The target is a DUF2188 domain-containing protein from Micromonospora, possibly a single domain of it.

Target sequence: MVKGDIDTYHEDGQWKTRPEGNQQASSTHDAKDEAQARGREMAVDRGVEHVIKKQDGTIGEKNTYPRSRDPRDIKG

Starting antibody Fv, with VH and VL each numbered sequentially: VH: EVQLQQSGAELVRPGALVKLSCKASGFTFTNYSIHWVKQRPEQGLEWIGRIFPSDGETIYDPKFQGKASITADTSSNTAYLQLSSLTSEDTAVYYCARENLRAGTLSLLYWGQGTSVTVSS VL: DIQMTQSPASLSVSVGETVTITCRASENVENYLAWYQQKQGKSPQLLVYAASKLADGVPSRFSGSGSGTQYSLKINSLQSEDFGNYYCQHTYLGPPYTFGGGTKLEIK

Predicted complex (target, then binder):
């Protein structure tokens, strides 16, 4: 987890999106797909990872942005 | 119910500046982006930009850089579009719209009624 | 930036016919594709989001399909209230979220 990465997580019956290191969520939604879409937009805009957690708090999915030009694509 | 109420029609001179408003109700203003869309007479839709009201972060189509400035006031649940250095090319209807995030994608579900701007010499 | 090419630019059809409008993206937009209807003098209205999901209240005679760079909006059994302009829009991997050039649908 890197400071500034975007977390999408479940808390108090709602799905939330927050930059890592912030105290308050940037947005709060009843549905996971909405929070995930919002978090993806933030992560794309900022060029950071988007971590999507399961309801139990464990990591379910991680996406790195930008998706083009992965270092492994530039092999010798 | 979600509503976006836009300010009234504007008749302005070339070179002037205009600020359009979009008052939101029926949803938590800071949870969703507000987008602005331009439509010139007999023309299609052009995406201008959007703002996240929670932190004021904006992104614009490059062709509107320097022309458009989008702001939001979370105390009044209102987004604004400011257009500067007006020319006849700016004569258009301007819409605000709130994003729809269902299915994990983005689309524009709730639209204001549009504000007509006429730039006349 | 992703370019959206919409076709046809206009069409004139009779009530009861089936219409297909296409939208081609210059890059894979991974179903981040929406369709809008705009009747004269009105704001646009969302018809389809996520390429194939109907917005609430949209009649089932409308359907969206496609993937990758090729998407279509189909109107079965066209009704007189369906005339107007139709636009696609991509919302893939950040702005600008560009629209297609539009299709003017006229009823004969």
């Amino acid at each position: 987890m890197v400071k500034g990465d975007i977390d999408t997580y479940h808390e108090d019956g709602q799905w939330k999106t927050r930059p890592e290191g912030n105290q308050q969520a940037s947005s709060t939604h009843d549905a996971k797909d909405e929070a995930q879409a919002r978090g993806r937009e933030m992560a794309v805009d900022r060029g950071v990872e988007h971590v999507i957690k399961k309801q139990d708090g464990t990591i379910g999915e991680k996406n790195t942005y930008p998706r083009s030009r992965d270092p492994r694509d530039i092999k010798g | 119910e979600v509503q976006l109420q836009q300010s009234g029609a504007e008749l302005v001179r070339p070179g002037a500046l205009v600020k359009l408003s979009c008052k939101a109700s029926g949803f938590t203003f800071t949870n969703y982006s507000i987008h602005w869309v331009k439509q010139r007479p007999e023309q299609g839709l052009e995406w201008i930009g959007r703002i996240f009201p929670s932190d004021g972060e904006t992104i614009y189509d490059p062709k509107f850089q320097g022309k458009a400035s989008i702001t939001a006031d979370t105390s009044s649940n209102t987004a604004y579009l400011q257009l500067s250095s007006l020319t006849s090319e700016d004569t258009a209807v301007y819409y605000c719209a709130r994003e729809n995030l269902r299915a994990g994608t983005l689309s524009l579900l709730y639209w204001g009624q549009g504000t007509s701007v006429t730039v006349s010499s | 930036d992703i370019q959206m090419t919409q076709s046809p630019a206009s069409l004139s059809v009779s009530v009861g016919e089936t219409v297909t409008i296409t939208c081609r993206a210059s890059e894979n937009v991974e179903n981040y594709l929406a369709w809008y209807q705009q009747k004269q003098g009105k704001s646009p209205q969302l018809l389809v989001y996520a390429a194939s999901k109907l917005a609430d209240g949209v009649p089932s005679r409308f359907s969206g399909s496609g993937s990758g760079t090729q998407y279509s909006l189909k109107i079965n059994s066209l009704q007189s209230e369906d005339f107007g302009n139709y636009y696609c829009q991509h919302t893939y991997l950040g702005p600008p979220y560009t629209f297609g050039g539009g299709t003017k649908l006229e009823i004969k």

All structures and changes in binding described here come from computation, and none has been measured.

## Mutant 1

VH F52Y/VL L93I is predicted to weaken binding greatly. In the baseline, the starting design, VH F52 in CDR-H2 rests against target R38, and VL L93 in CDR-L3 against target Y65. The mutant cannot be placed reliably on the target, so it is unclear whether the added hydroxyl or the shifted branch point is responsible.

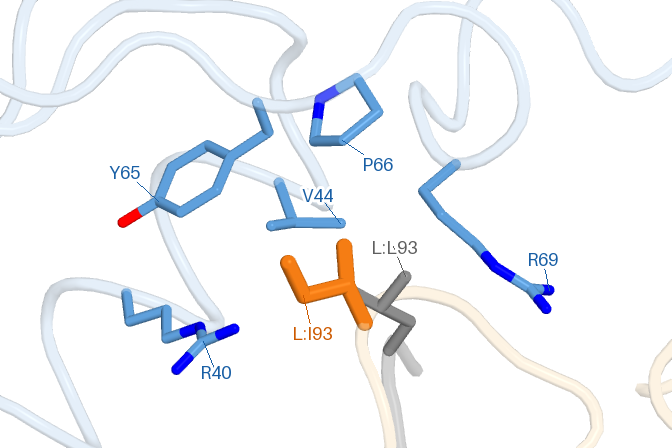
VL L93I near target R40, V44 and Y65, with the old side chain gray, the new one orange and the target's residues blue. Each close-up shows one of several predicted models, with close polar atoms joined by dashes; some don't hold up in repeat predictions, and the text doesn't count them.

## Mutant 2

VH E99V is predicted to weaken binding. This CDR-H3 glutamate sits close to target E41, an apparently unfavorable pairing of like charges. Valine removes the charge but finds no lasting contact, and VH L101 loses touch with target R38. The glutamate may help organize this polar patch despite its acidic neighbor.

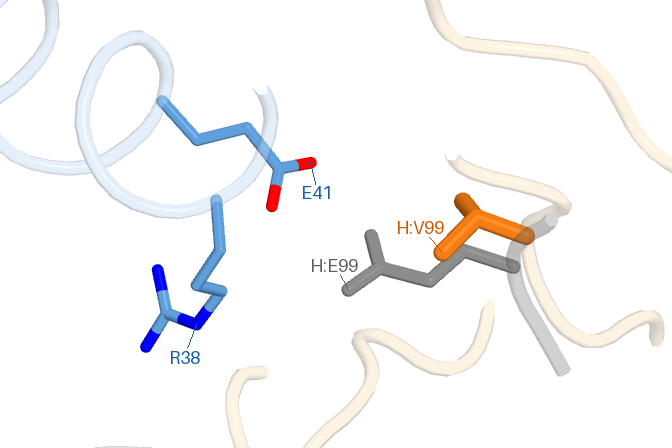
VH E99V beside target R38 and E41.

## Mutant 3

With VH R50L/S54R, predicted binding falls sharply. In CDR-H2, VH R50 forms salt bridges with E41 and D45 on the target's helix, while VH S54 only grazes target S26. No dependable bound structure emerges. Leucine cannot replace those charge pairs, a plausible cause, though the bulky new arginine may also contribute.

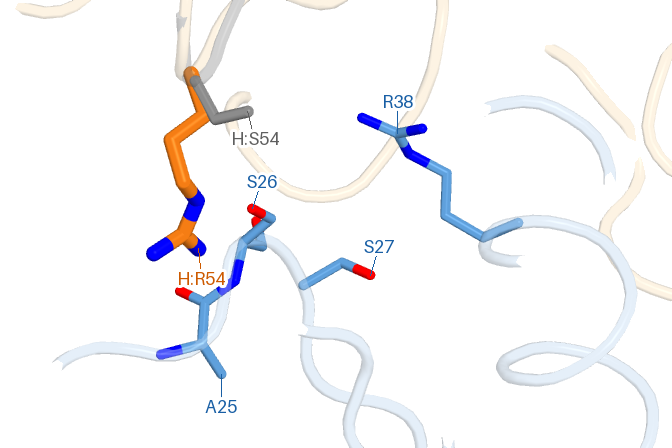
VH S54R, laid onto the earlier design's pose, near target S26, S27 and R38.

## Mutant 4

VH F52L/E57I is predicted to strengthen binding. VH E57 pairs with target R46 but also lies near the like-charged target D45. Isoleucine gives up both the attraction and the repulsion and settles against D45. Leucine keeps the contact with target R38, which gains hydrogen bonds to VH S54 and the backbone of VH T30 and N31. Either edit could account for the gain, and both enter the baseline.

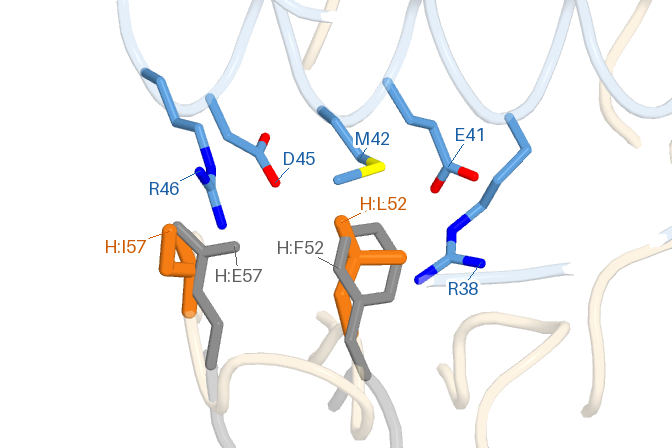
VH F52L/E57I with target R38, D45 and R46.

## Mutant 5

A large predicted weakening of binding follows VH D55E/VL G94D. The longer acid in CDR-H2 keeps its salt bridge to target R46 and also reaches target S26 and M42. The CDR-L3 aspartate, like the glycine before it, hardly meets target V44. The cost may lie elsewhere, since VH Y32 loses its contact with target H29 and its hydrogen bond to target E34.

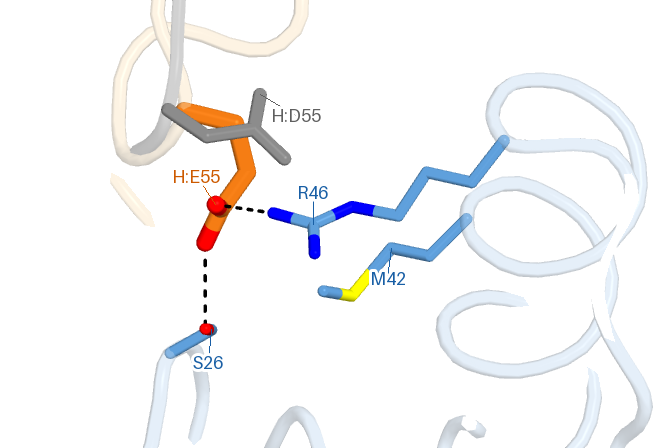
VH D55E among target S26, M42 and R46.

## Mutant 6

On its own, VH G104Y is predicted to strengthen binding. The CDR-H3 glycine only skims target D33 and A37, whereas tyrosine lies against D33 and Q36 near the start of the helix. VH Y32 also gains packing against target E34. The ring probably covers surface that glycine leaves unused, and the edit joins the baseline.

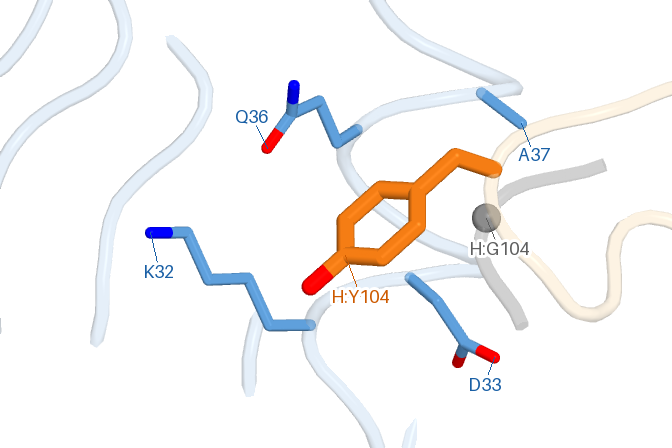
VH G104Y beside target D33, Q36 and A37.

## Mutant 7

VH L101V is predicted to weaken binding severely. This CDR-H3 leucine fits against target E34, A37 and R38, spanning a turn of the helix. With valine, the model finds no trustworthy placement for the antibody. Both side chains are hydrophobic, so leucine's reach and shape are probably what matter.

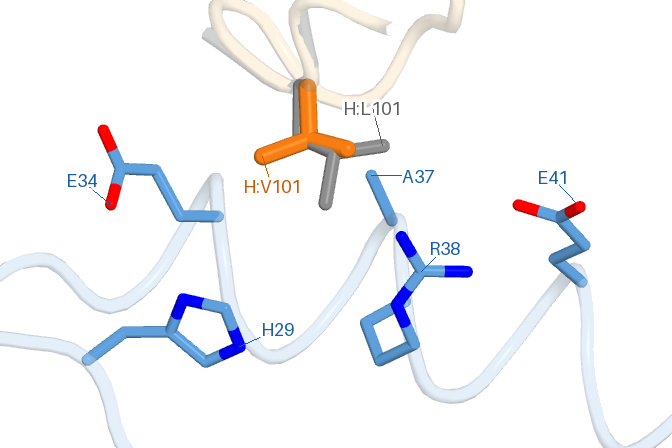
VH L101V with target E34, A37 and R38.

## Mutant 8

Together, VH L101Y/L106V are predicted to weaken binding. Tyrosine keeps leucine's partners, extends to target H29 and hydrogen-bonds to target R38. Position 106, also in CDR-H3, stays marginal near target E41. However, VH Y32 loses its hold on target H29 and E34, suggesting that the new ring competes with it, although the valine's share cannot be separated.

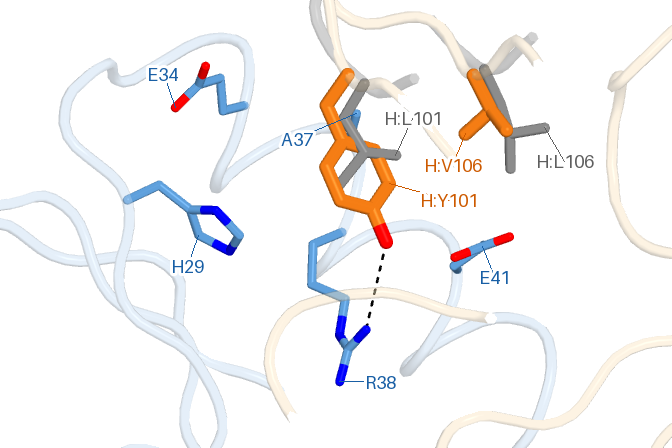
VH L101Y/L106V near target H29, E34, R38 and E41.

## Mutant 9

The prediction for VH L52F/VL L93Y is stronger binding. The restored phenylalanine touches target S26 and M42 as well as R38, spanning strand and helix. VL Y93 retains target R40 and Y65 and exchanges P66 for V44. Target R38 trades the hydrogen bonds from mutant 4 for one with VH S33, and VH S54 bonds to the backbone of target S26.

The rings plausibly fit these surfaces more fully, though neither is tested alone. Both are carried forward alongside VH I57 and Y104.

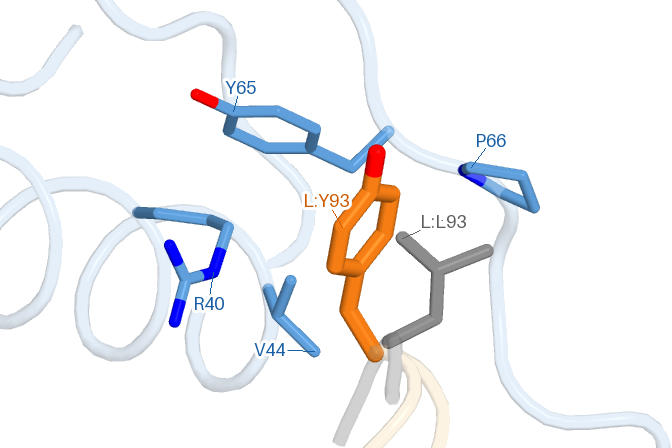
VL L93Y with target R40, V44, Y65 and P66.

## Mutant 10

VL G94T/Y97I is expected to weaken binding. In CDR-L3, VL G94 brushes target V44 and R69, and VL Y97 hydrogen-bonds to target E41. Neither replacement keeps a consistent contact. E41 instead bonds to VH S33 and lies near the like-charged VH E99. Losing the tyrosine hydroxyl is a likely cost, though replacing glycine could also strain the loop.

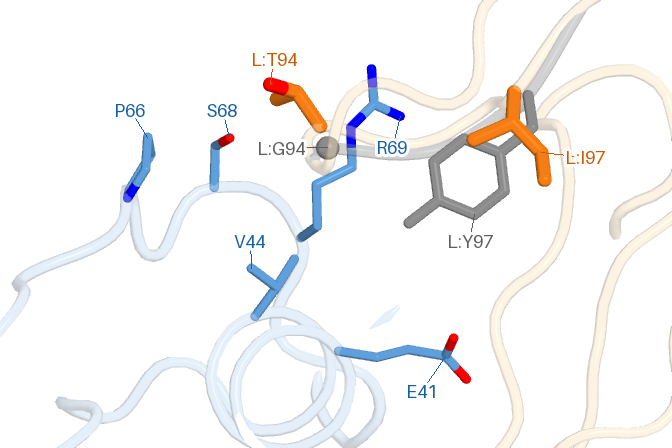
VL G94T/Y97I near target E41, V44 and R69.

## Mutant 11

Binding is predicted to weaken markedly with VH R50K/I57Q. Lysine preserves the salt bridges to target E41 and D45 and avoids arginine's closeness to target R38. Yet VL Y97 loses its hydrogen bond to E41. VH I57 lies against target R46 in this baseline, and glutamine scarcely reaches it. Charge pairing alone seems insufficient, with arginine's geometry, isoleucine's packing or both also counting.

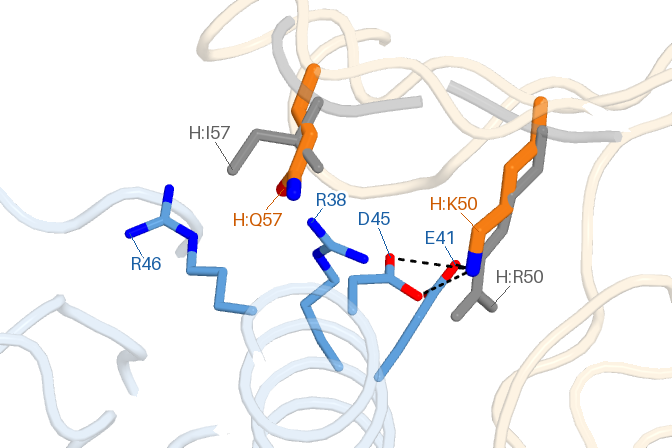
VH R50K/I57Q with target R38, E41, D45 and R46.

## Mutant 12

VH I57T/VL Y93R is predicted to weaken binding substantially. Threonine makes only glancing contact with target D45 and R46. Arginine gives up tyrosine's packing against target R40, V44 and Y65 and puts a positive charge beside R40, which loses its hydrogen bond to the VH Y104 backbone. Repulsion and lost packing are both credible causes.

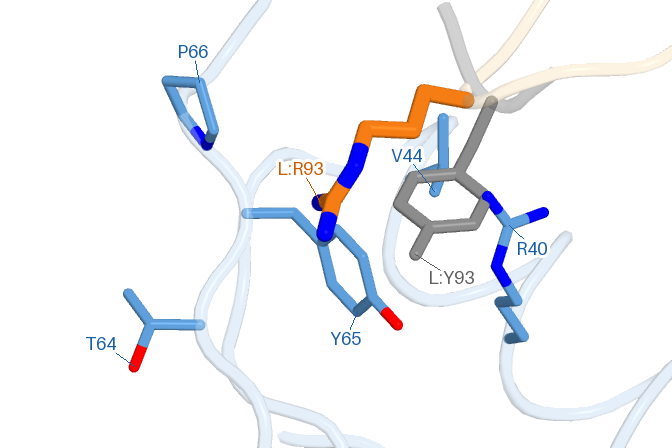
VL Y93R facing target R40, V44 and Y65.

## Mutant 13

The single edit VH L106W brings a steep drop in predicted binding. In this baseline, leucine sits against target E41. Tryptophan extends to target A37 and R40 and hydrogen-bonds to the A37 backbone. Meanwhile, CDR-H1 loses packing, with VH N31 leaving target T28 and VH Y32 leaving target H29 and E34. The large ring may fit only by disturbing the rest of the interface.

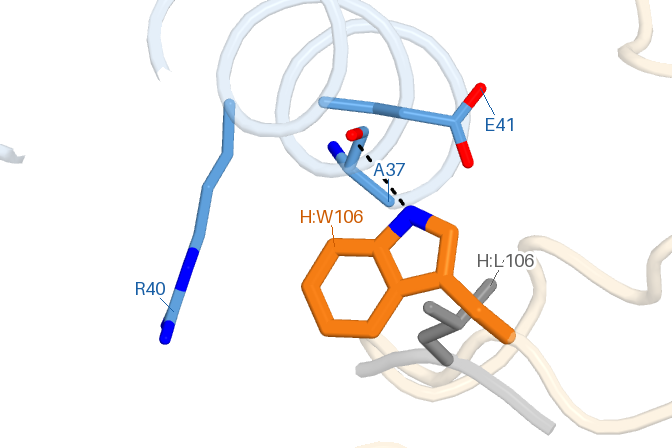
VH L106W against target A37, R40 and E41.

## Mutant 14

VH S54T/E99Q is predicted to weaken binding considerably. Threonine loses serine's hydrogen bond to the backbone of target S26. VH E99 forms a salt bridge with target R38 in this baseline, but glutamine bonds to target E41 instead. The antibody shifts, and VH Y32 lets go of target E34. Together with mutant 2, this suggests that the acid is useful, though threonine may share the cost.

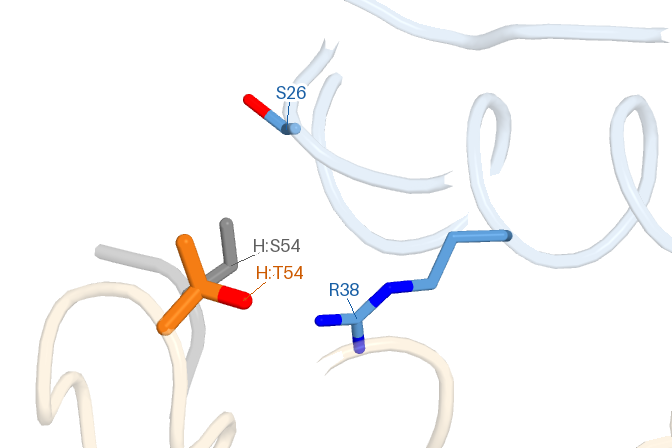
VH S54T near target S26 and R38.

## Mutant 15

For VL T91Y/Y93T, the model predicts much weaker binding. VL T91 in CDR-L3 has no persistent partner, and tyrosine there only skirts target R40. Threonine at 93 keeps target V44 and Y65 but loses R40. The antibody moves, and the bond from the VH Y104 backbone to R40 disappears. A ring at 91 apparently does not substitute for one at 93.

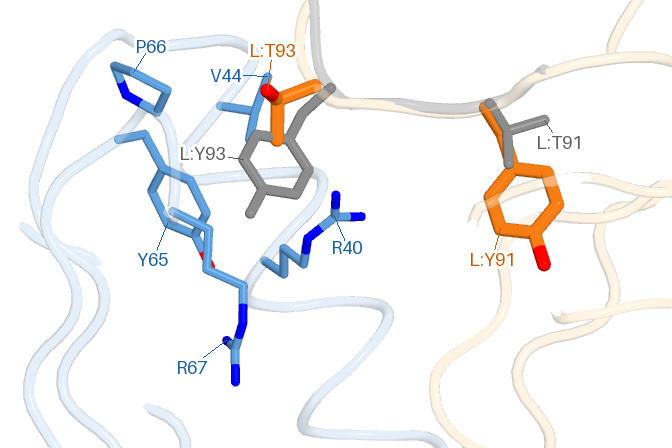
VL T91Y/Y93T near target R40, V44 and Y65, with the old binder laid onto the new pose.

## Mutant 16

VH S33V alone is predicted to weaken binding greatly. The CDR-H1 serine hydrogen-bonds to target R38, whereas valine can only lean against it. VH Y104 also loses target D33 and its backbone bond to target R40, despite gaining target A37. A small polar group probably suits this charged spot better than a branched hydrophobic one.

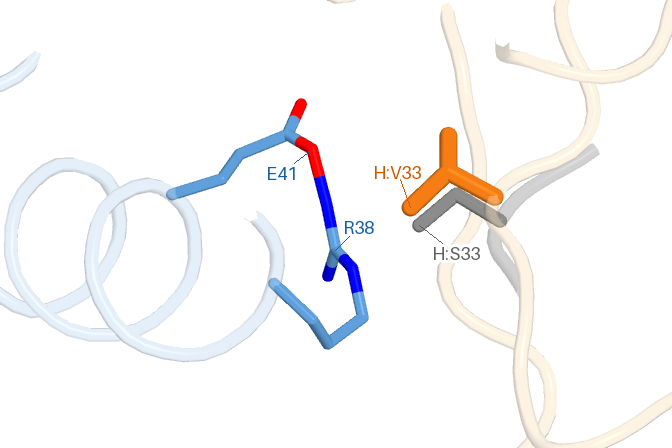
VH S33V beside target R38 and E41.

## Mutant 17

VH Y104F leaves predicted binding essentially unchanged. Phenylalanine covers target D33 and Q36 as tyrosine does, and the hydrogen bond to target R40 survives because it comes from the backbone. The gain in mutant 6 therefore seems to come from the ring rather than the hydroxyl. The baseline keeps tyrosine.

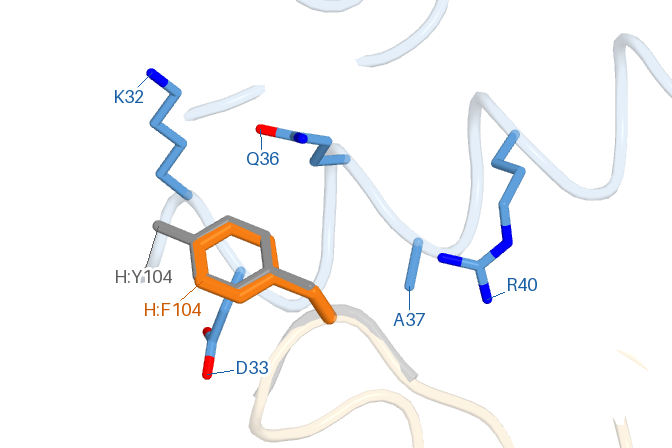
VH Y104F with target D33, Q36 and R40.

## Mutant 18

With VH S54P/VL P95L, predicted binding stays about the same. Proline remains against target S26 without serine's hydrogen bond. In CDR-L3, leucine loses the faint contact that VL P95 has with target V44. Unless the edits offset each other, neither interaction appears essential. Neither edit is kept.

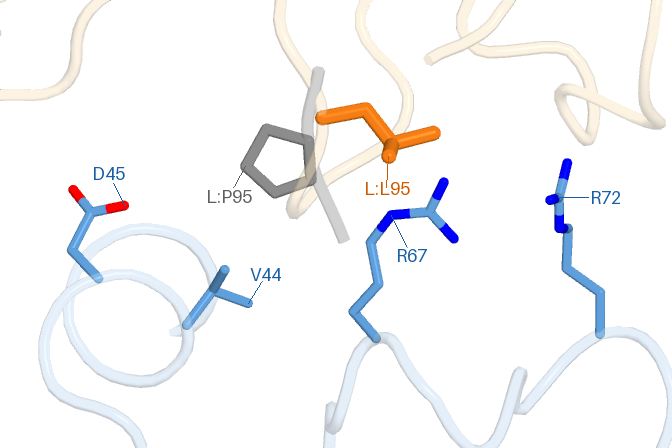
VL P95L near target V44, D45, R67 and R72.

## What the target favors

The best design overall is mutant 9, predicted to bind far more strongly than the start. It carries VH E57I/G104Y and VL L93Y, with VH 52 back to phenylalanine.

Its sequence: VH: EVQLQQSGAELVRPGALVKLSCKASGFTFTNYSIHWVKQRPEQGLEWIGRIFPSDGITIYDPKFQGKASITADTSSNTAYLQLSSLTSEDTAVYYCARENLRAYTLSLLYWGQGTSVTVSS VL: DIQMTQSPASLSVSVGETVTITCRASENVENYLAWYQQKQGKSPQLLVYAASKLADGVPSRFSGSGSGTQYSLKINSLQSEDFGNYYCQHTYYGPPYTFGGGTKLEIK

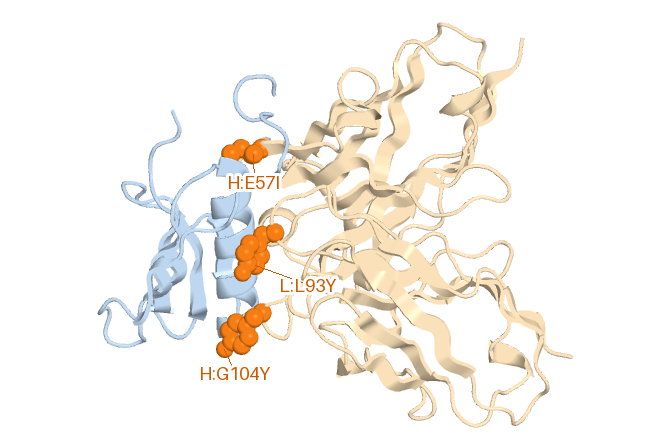
The whole final complex, with the target pale blue, the binder pale orange and the side chains that differ from the start as orange spheres.

The predictions favor a polar core facing the target's charged helix. VH S33 and an acid at VH 99 meet target R38. Arginine at VH 50 pairs with target E41 and D45, VL Y97 bonds to E41, and VH D55 pairs with target R46. VH N31 and Y32 hold the adjoining strand and target E34, and losses there accompany many of the mutants predicted to bind more weakly.

Around that core, the predictions favor closely fitted nonpolar and aromatic side chains. Single edits support leucine at VH 101, an aromatic ring at VH 104 over target D33 and Q36, and leucine over tryptophan at VH 106. Paired edits give less certain support to phenylalanine at VH 52, isoleucine at VH 57 against target R46, and tyrosine at VL 93 across target R40, V44 and Y65.

The predictions argue against valine at VH 33, 99 or 101, and more tentatively against replacing VH R50 or putting a positive charge beside target R40. Above all, they disfavor extra bulk that gains local contacts while loosening the hold of CDR-H1.